The target is the NadR/Ttd14 AAA domain-containing protein from Flavobacteriales.

Target sequence: MNKAINKKVVITGGPGTGKTSVIKELTNRGYKCFDEGSRDIILNLSLKGKTFKSDPSTFSDSLYTVRNKHYTDSQKKEYNRKTVFFDRGIHDILAYLRYINKNNKYWEDIILNYQYDTVFVFPPWKEIYTTDNVRQEDFKESKEVNTQIIKLYKESNSNIIKIPKMTIEERVNFIINHLFNNGE

Starting binder, the first parent sequence: MNATIEELLELIEEIEDVMEETGFKLSLEEYKKKFSKYSDEDVQLAANVAYRVLNGYLGKDYN

The predicted pose of the binder on its target:
């Protein structure tokens, strides 16, 4: 058997919704979470003053390299018949490229080589953003990006589950219950 | 006095943690007061980078 047969689960959504804490708690409970490298790429490019909008090619290629390694690693024999988690998926890259109108045939075709089974989405929360300044535009943009993420994962036939607003522990329990207790 | 690169990287991570706890509700002036051992310039830079890290797809400075 050359590739594991397993369940690949993406955790995605807006910033500041507790996604990092949920992934830490899943790891603490013994689940494998592929989450390394993405922050370092974003941090290093941000220190150079770059953004996804200003340099989509560098961001997309760098994030793809890391997330492809996560995907390839998840296919190793040690993960056969396991559930594994990803801190965002390769699909998130194309979703944002679509949002900024920089998608192309190359990226649209690349996505076809990857399949995630379940996607948990943490929607952007208005309460994270102040109601009375520039952050209202950031909230609107975050909602639009989230719409593109959901649309793309639907096109890829992933099972999409939106996470309700709740405590970190309740969200982790919600994820585990959905994955392991709803399979009846 | 400006922070060393290592001190700046730590400040960015600390501001990321605050942003994840409080959302994006604190003003830049509130960050300058909270991290007053750093220069205003370093806090402004760190907040901008922290926001880009958290909102990497949005591409926005915190300002």
């Amino acid at each position: 058997m050359n590739k594991a047969i397993n369940k690949k689960v993406v955790i995605t959504g807006g910033p500041g919704t507790g996604k990092t804490s949920v992934i830490k708690e899943l790891t603490n409970r013994g689940y494998k979470c592929f989450d390394e490298g993405s922050r370092d790429i974003i941090l290093n490019l941000s220190l150079k003053g770059k953004t996804f909008k200003s340099d989509p090619s560098t961001f997309s290629d760098s994030l793809y390299t890391v997330r492809n390694k996560h995907y390839t690693d998840s296919q190793k024999k040690e993960y056969n018949r396991k559930t594994v988690f990803f801190d965002r998926g390769i699909h998130d890259i194309l979703a944002y490229l679509r949002y900024i109108n920089k998608n192309n045939k190359y990226w649209e075709d690349i996505i076809l080589n990857y399949q995630y089974d379940t996607v948990f989405v943490f929607p952007p929360w208005k309460e994270i953003y102040t109601t009375d300044n520039v952050r209202q535009e950031d909230f609107k943009e975050s909602k639009e990006v989230n719409t593109q993420i959901i649309k793309l994962y639907k096109e890829s036939n992933s099972n999409i589950i939106k996470i309700p607003k709740m405590t970190i522990e309740e969200r982790v329990n919600f994820i585990i219950n959905h994955l392991f207790n709803n399979g009846e | 006095m400006n922070a060393t690169i290592e001190e700046l990287l730590e400040l960015i991570e600390e501001i990321e943690d605050v942003m994840e706890e409080t959302g994006f509700k604190l003003s830049l002036e509130e960050y300058k007061k909270k991290f007053s051992k750093y220069s205003d310039e370093d806090v402004q830079l760190a907040a901008n980078v922290a926001y880009r890290v958290l909102n990497g797809y949005l591409g926005k400075d915190y300002n």

Every structure here is computed, and every outcome is a predicted shift in binding that nobody has measured.

### Trial 1: I5E/L58E

Problem: In the binder, I5 on helix 1 has no steady contact with the target, while L58, in the loop after helix 3, packs against target E141. What happens when both become glutamate?

Solution: The pair is predicted to boost binding greatly, and it becomes the new parent sequence. E5 comes only briefly near target L43 and N44. E58 packs on K53 but sits close to the like charge of E141. Elsewhere, binder L8 gains L43 and L9 gains R39 and D40, while V49 loses L47 and R52 loses S46. These contacts don't explain so large a gain, or show which substitution earns it.

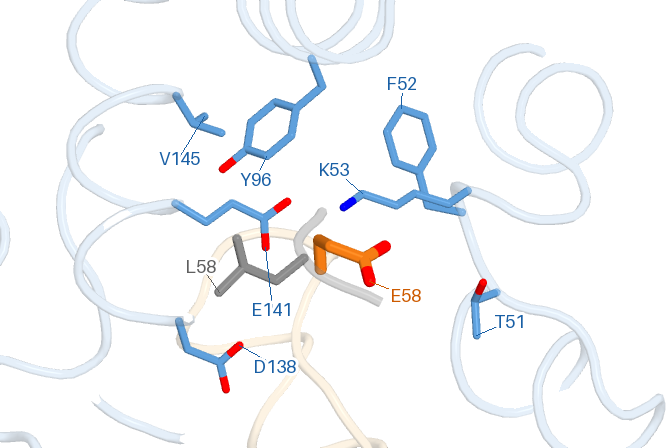
L58E, with the old side chain in gray, the new one in orange and target residues including K53, Y96 and E141 in blue. Each close-up shows one of several predicted models, with close polar atoms joined by dashes; the text counts only contacts that most of the models share.

### Trial 2: E13Y/L45S

Problem: Binder E13, on helix 1, packs on target R39 and forms a salt bridge with it. L45, on helix 3, packs on L43 and L47. Can tyrosine and serine take over?

Solution: Binding is predicted to diminish greatly, so the parent sequence stays. Y13 still lies against R39 but has no salt bridge, and S45 finds no steady contact. Serine is probably too small and polar to replace leucine beside L43 and L47, though the two substitutions are not separated.

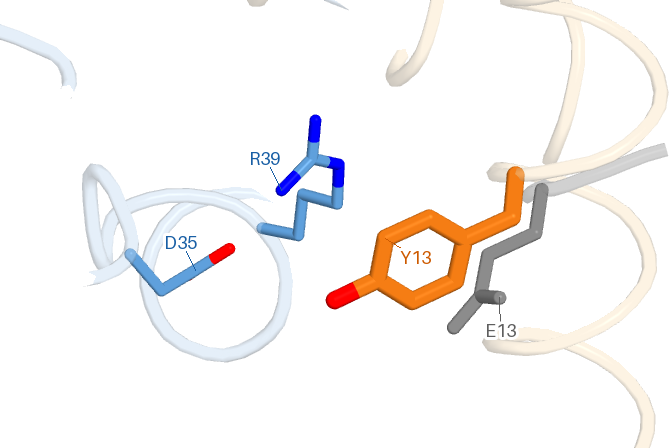
E13Y beside target residues D35 and R39.

### Trial 3: E13P/E20R

Problem: E13 is tried again, this time as proline. Further along helix 1, binder E20 packs on target G18 and T20, and its side chain hydrogen-bonds to S21 and to the backbone of G18, T20 and S21. Does arginine suit that spot?

Solution: This pair, too, is predicted to diminish binding greatly, and it is dropped. P13 packs on R39 without a salt bridge. R20 keeps only T20, and nearby D17 loses its salt bridge with K24, while R52 gains a hydrogen bond to S46. A likely factor is that arginine recovers so little of glutamate's hydrogen bonding, but proline's share is unknown.

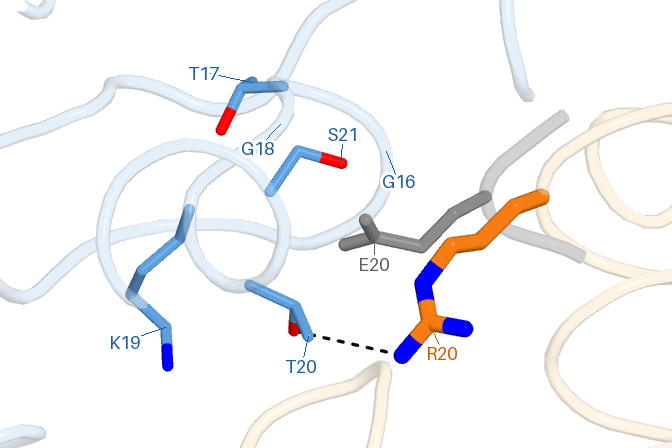
E20R near target residues G16 to S21.

### Trial 4: N55H/E58K

Problem: Binder N55, on helix 3, packs on target P15 and hydrogen-bonds to Y129. E58 packs on K53, near the like charge of E141. Would histidine and lysine fit better?

Solution: The substitutions are predicted to diminish binding, and the parent sequence holds. H55 keeps the contacts of N55. K58 now packs on oppositely charged E141 but gives up K53. E20 and Y57 gain hydrogen bonds to the backbone of G16 and D92. F24 loses a backbone hydrogen bond to R135, L45 loses L47 and Y62 loses R135; these losses may outweigh the better charge match.

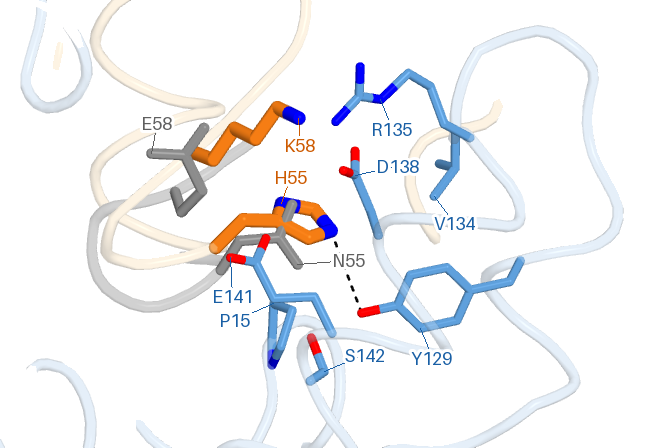
N55H and E58K, with target residues including P15, Y129 and E141.

### Trial 5: Q44K/E58L

Problem: Binder Q44, on helix 3, touches nothing steadily. E58 still packs on K53, close to E141. What do lysine at 44 and leucine at 58 do?

Solution: Together they are predicted to boost binding, and they are carried forward. K44 still touches nothing steadily, whereas L58 packs on F52, K53, Y96 and Y99. F24 loses its backbone hydrogen bond to R135. A greasy side chain probably suits this largely aromatic patch better than a charged one, although K44 can't be ruled out as a contributor.

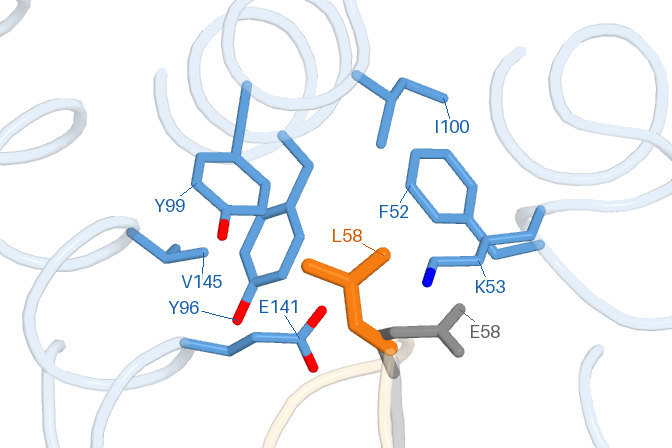
E58L among target residues F52, K53, Y96, Y99 and E141.

### Trial 6: V49R/N55S

Problem: Binder V49, on helix 3, packs on target I42 and L43. N55 hydrogen-bonds to Y129 and S142. Can arginine and serine stand in?

Solution: Binding is predicted to fall sharply, and the parent sequence is kept. R49 lies against S46 and L47 instead, S55 just grazes P15, and the whole binder shifts. L8 loses L43, and L9 loses R39 and D40; E16, F24 and V53 pick up R39, G16 and L43. Arginine's charge is probably a poor match for I42 and L43, but the share of N55S is unresolved.

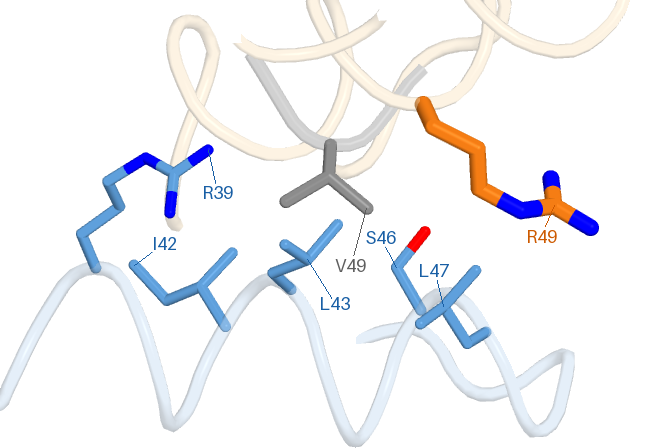
V49R near target residues I42, L43, S46 and L47.

### Trial 7: L54F/Y62F

Problem: Binder L54, on helix 3, makes only fleeting contact with target P15 and T20. Y62, in the loop near the end of the chain, packs on R135. Does phenylalanine improve either?

Solution: The pair is predicted to diminish binding and goes no further. F54 packs on G16, F62 stays on R135, and L58 gains E141, but F24 loses P15. The larger ring at 54 may crowd its surroundings, though the contacts don't prove it.

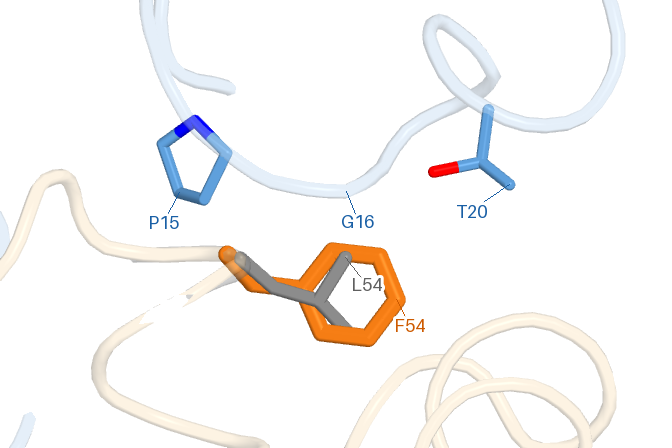
L54F near target residues P15, G16 and T20.

### Trial 8: L9E/E13W

Problem: Binder L9, on helix 1, packs on target R39, D40 and L43. E13 packs on R39 and forms a salt bridge with it. What follows from glutamate at 9 and tryptophan at 13?

Solution: Weaker binding is predicted, so the parent sequence remains. E9 sits near the like charge of D40, which probably repels it. W13 packs on R39 without the salt bridge, L8 loses L43 and F24 loses P15. The two effects can't be told apart.

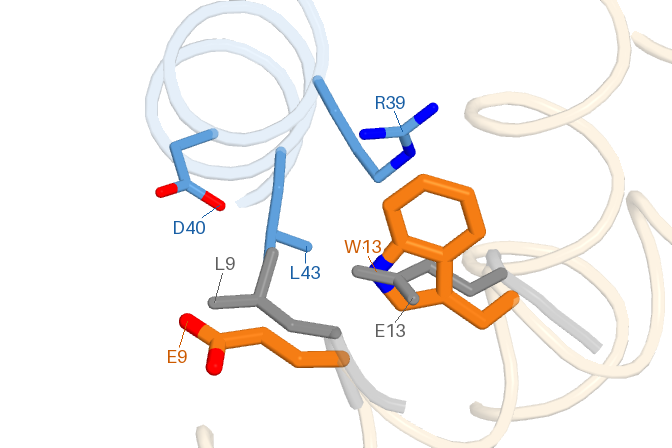
L9E and E13W beside target residues R39, D40 and L43.

### Trial 9: N55S/L58G

Problem: Serine returns at 55, where N55 hydrogen-bonds to target Y129 and S142. L58, packed on F52, K53, Y96 and Y99, becomes glycine. How much does the binder feel it?

Solution: The substitutions are predicted to diminish binding and are set aside. S55 packs on P15, and its backbone hydrogen-bonds to R88. G58 merely brushes E141, plausibly because it has no side chain to lay on the aromatic patch. F24 gains G16 but loses Y129 and its backbone pairing with I128, and L45 loses L47. L54 and K60 gain backbone hydrogen bonds to R88 and R135.

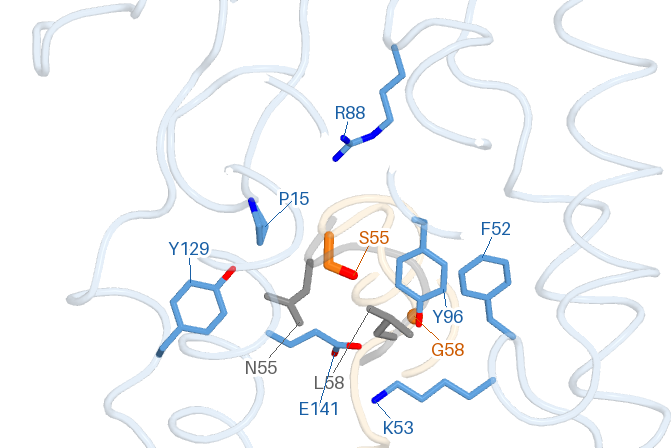
N55S and L58G, with target residues including P15, F52, Y96 and Y99's neighbor K53.

### Trial 10: K25I/N55Y

Problem: Binder K25, in the loop after helix 1, hydrogen-bonds to the backbone of target E127 and packs on I128, Y129 and T130. N55 hydrogen-bonds to Y129 and S142. Do isoleucine and tyrosine serve better?

Solution: Binding is predicted to diminish, and the parent sequence stands. Y55 packs on P15, Y129, D138 and E141, with hydrogen bonds to E141 and the backbone of D138. I25, however, has no steady contact, and K60 loses its salt bridge with E141. R52 gains S46 and L58 gains E141. Isoleucine can't replace lysine's hydrogen bond, which may explain part of the loss.

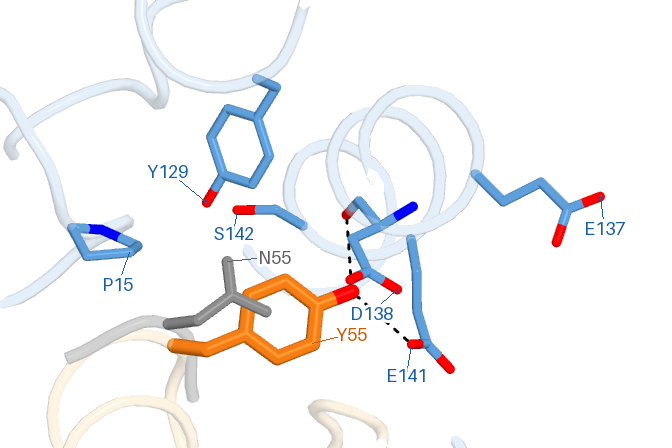
N55Y near target residues P15, Y129, D138 and E141.

### Trial 11: Y57P/D61P

Problem: Binder Y57, in the loop after helix 3, hydrogen-bonds to target E36 and R67 and packs on S38, I42, F52, F59, L63 and Y96. D61, further along, barely meets R135. What if both become proline?

Solution: This pair is predicted to boost binding and becomes the parent sequence. P57 keeps F52, F59 and Y96, and P61 still only skims R135. L58 gains E141. K60 gains D138 packing and a backbone hydrogen bond to R135 but loses its salt bridge with E141, and E13 loses its own with R39. The contacts don't account for the gain; proline's stiffness may steady the loop.

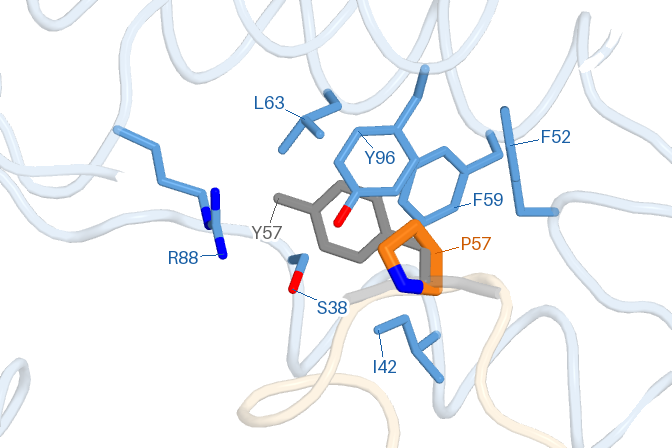
Y57P among target residues I42, F52, F59 and Y96.

### Trial 12: L45Y/L54Y

Problem: On helix 3, binder L45 packs on target L43, S46 and L47, while L54 only grazes P15 and T20. Is tyrosine welcome at either position?

Solution: A large drop in binding is predicted, and the parent sequence is retained. Y45 keeps only S46, and Y54 packs on T20. F24 loses Y129 and its backbone pairing with I128, E20 swaps its hydrogen bond from T20 to S21, and K60 regains its salt bridge with E141. Tyrosine is bulkier and more polar than leucine, a likely handicap beside L43 and L47, but Y54 may also contribute.

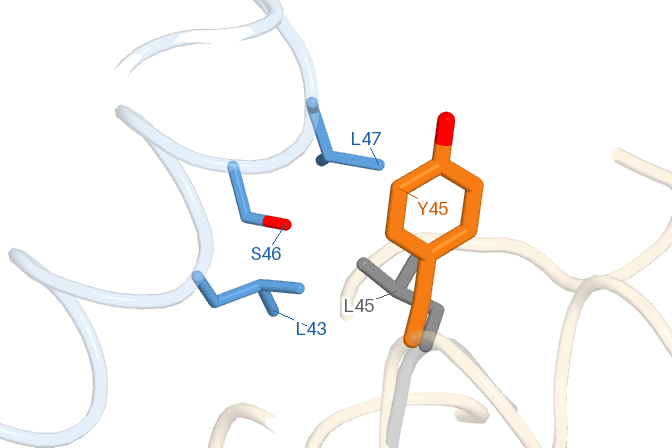
L45Y near target residues L43, S46 and L47.

### Trial 13: Y51A/L58V

Problem: Binder Y51, on helix 3, packs on target R135 and D138 and hydrogen-bonds to both. L58 packs on F52, K53, Y96, Y99, I100 and E141. Can smaller side chains do these jobs?

Solution: The smaller pair is predicted to diminish binding and is not kept. A51 has no steady contact, as expected of a side chain too short and nonpolar to replace tyrosine. V58 gains V145 but loses Y96 and I100. E20 loses T20, and F24 loses Y129 and its pairing with I128; E13 regains its salt bridge with R39, K25 gains a backbone hydrogen bond to N133, and V53 gains E36.

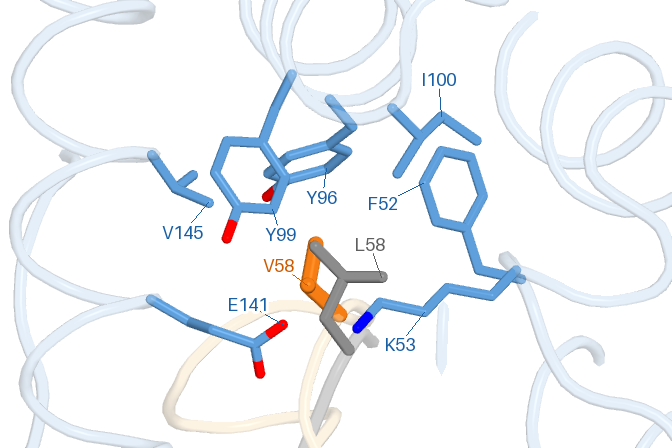
L58V among target residues F52, Y96, Y99, I100 and V145.

### Trial 14: E13N/K60R

Problem: Binder E13 now packs on target R39 without a salt bridge. K60, in the final loop, packs on V134 and D138, has a salt bridge with D138, and makes backbone hydrogen bonds to R135 and D138. Do asparagine and arginine change anything?

Solution: Binding is predicted to stay about the same, and the parent sequence is not replaced. N13 packs on R39 and hydrogen-bonds to it. R60 keeps everything K60 has and adds a salt bridge with E141. Arginine carries the same positive charge as lysine, which probably explains why it is tolerated.

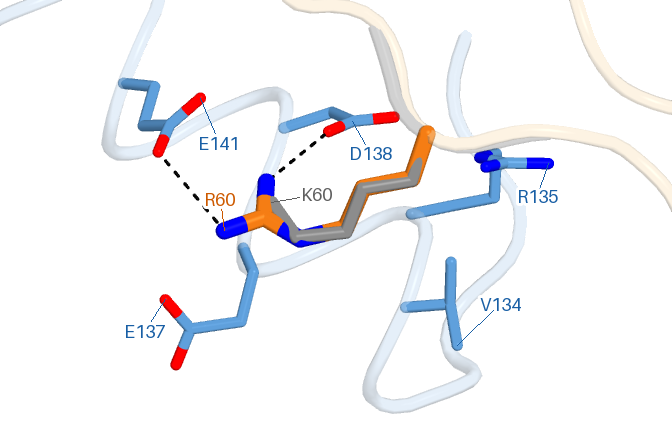
K60R near target residues V134, R135, D138 and E141.

### Trial 15: M19F/P57N

Problem: Binder M19, near the end of helix 1, scarcely meets target T17. P57 packs on F52, F59 and Y96. What do phenylalanine and asparagine bring?

Solution: They are predicted to diminish binding, and the parent sequence is unchanged. F19 has no steady contact. N57 packs on I42 and F59 but loses F52 and Y96, where its polar side chain is probably less at home. E13 regains its salt bridge with R39 and R52 gains T51, while E20 loses T20, L58 loses I100 and K60 loses its packing on D138.

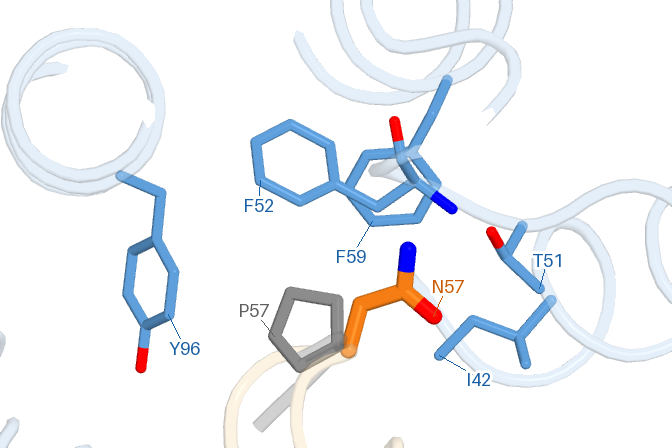
P57N near target residues I42, F52, F59 and Y96.

### What this target wants from a binder

The best design overall is the one from trial 11, carrying I5E, Q44K, Y57P and D61P. It is predicted to bind far more strongly than the starting binder.

Final sequence: MNATEEELLELIEEIEDVMEETGFKLSLEEYKKKFSKYSDEDVKLAANVAYRVLNGPLGKPYN

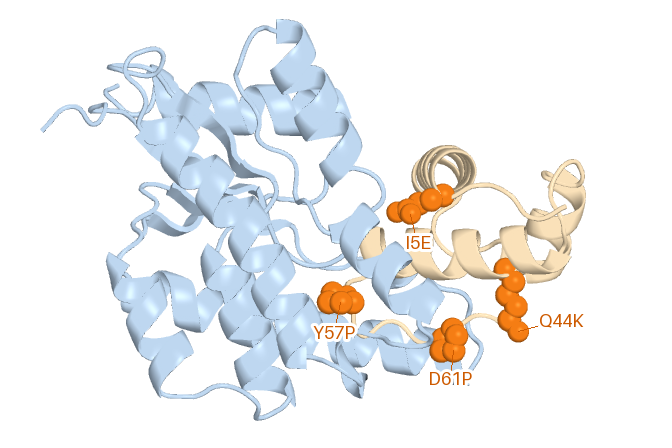
The whole final complex, with the target in pale blue, the binder in pale orange and the side chains that differ from the start as orange spheres.

The predictions favor greasy side chains where the binder's helices meet target I42, L43 and L47. That means leucine at 9 and 45 and valine at 49; charged or polar replacements there all come out worse, though always alongside another substitution. L8 and I12 join this patch but are never varied.

At 58, they favor leucine against F52, Y96 and Y99, over lysine, glycine or valine. Glutamate is less clear, since it arrives in one improved pair and leaves in another. At 57, proline does better than tyrosine or asparagine, again only in pairs.

Polar anchors matter too. The predictions favor keeping E20 near G18 to S21, K25 on the backbone of E127, N55 near P15 and Y129, and Y51 on R135 and D138. A positive charge at 60 suits D138, whether lysine or arginine. At 13, tyrosine, proline and tryptophan appear only in weakened pairs, while asparagine is tolerated, so the salt bridge with R39 looks helpful but not essential.

What to avoid, on these predictions, is negative charge near D40, polar groups against L43 and L47, and bulkier rings at 54. Because every trial changes two positions, each lesson is a strong hint at most.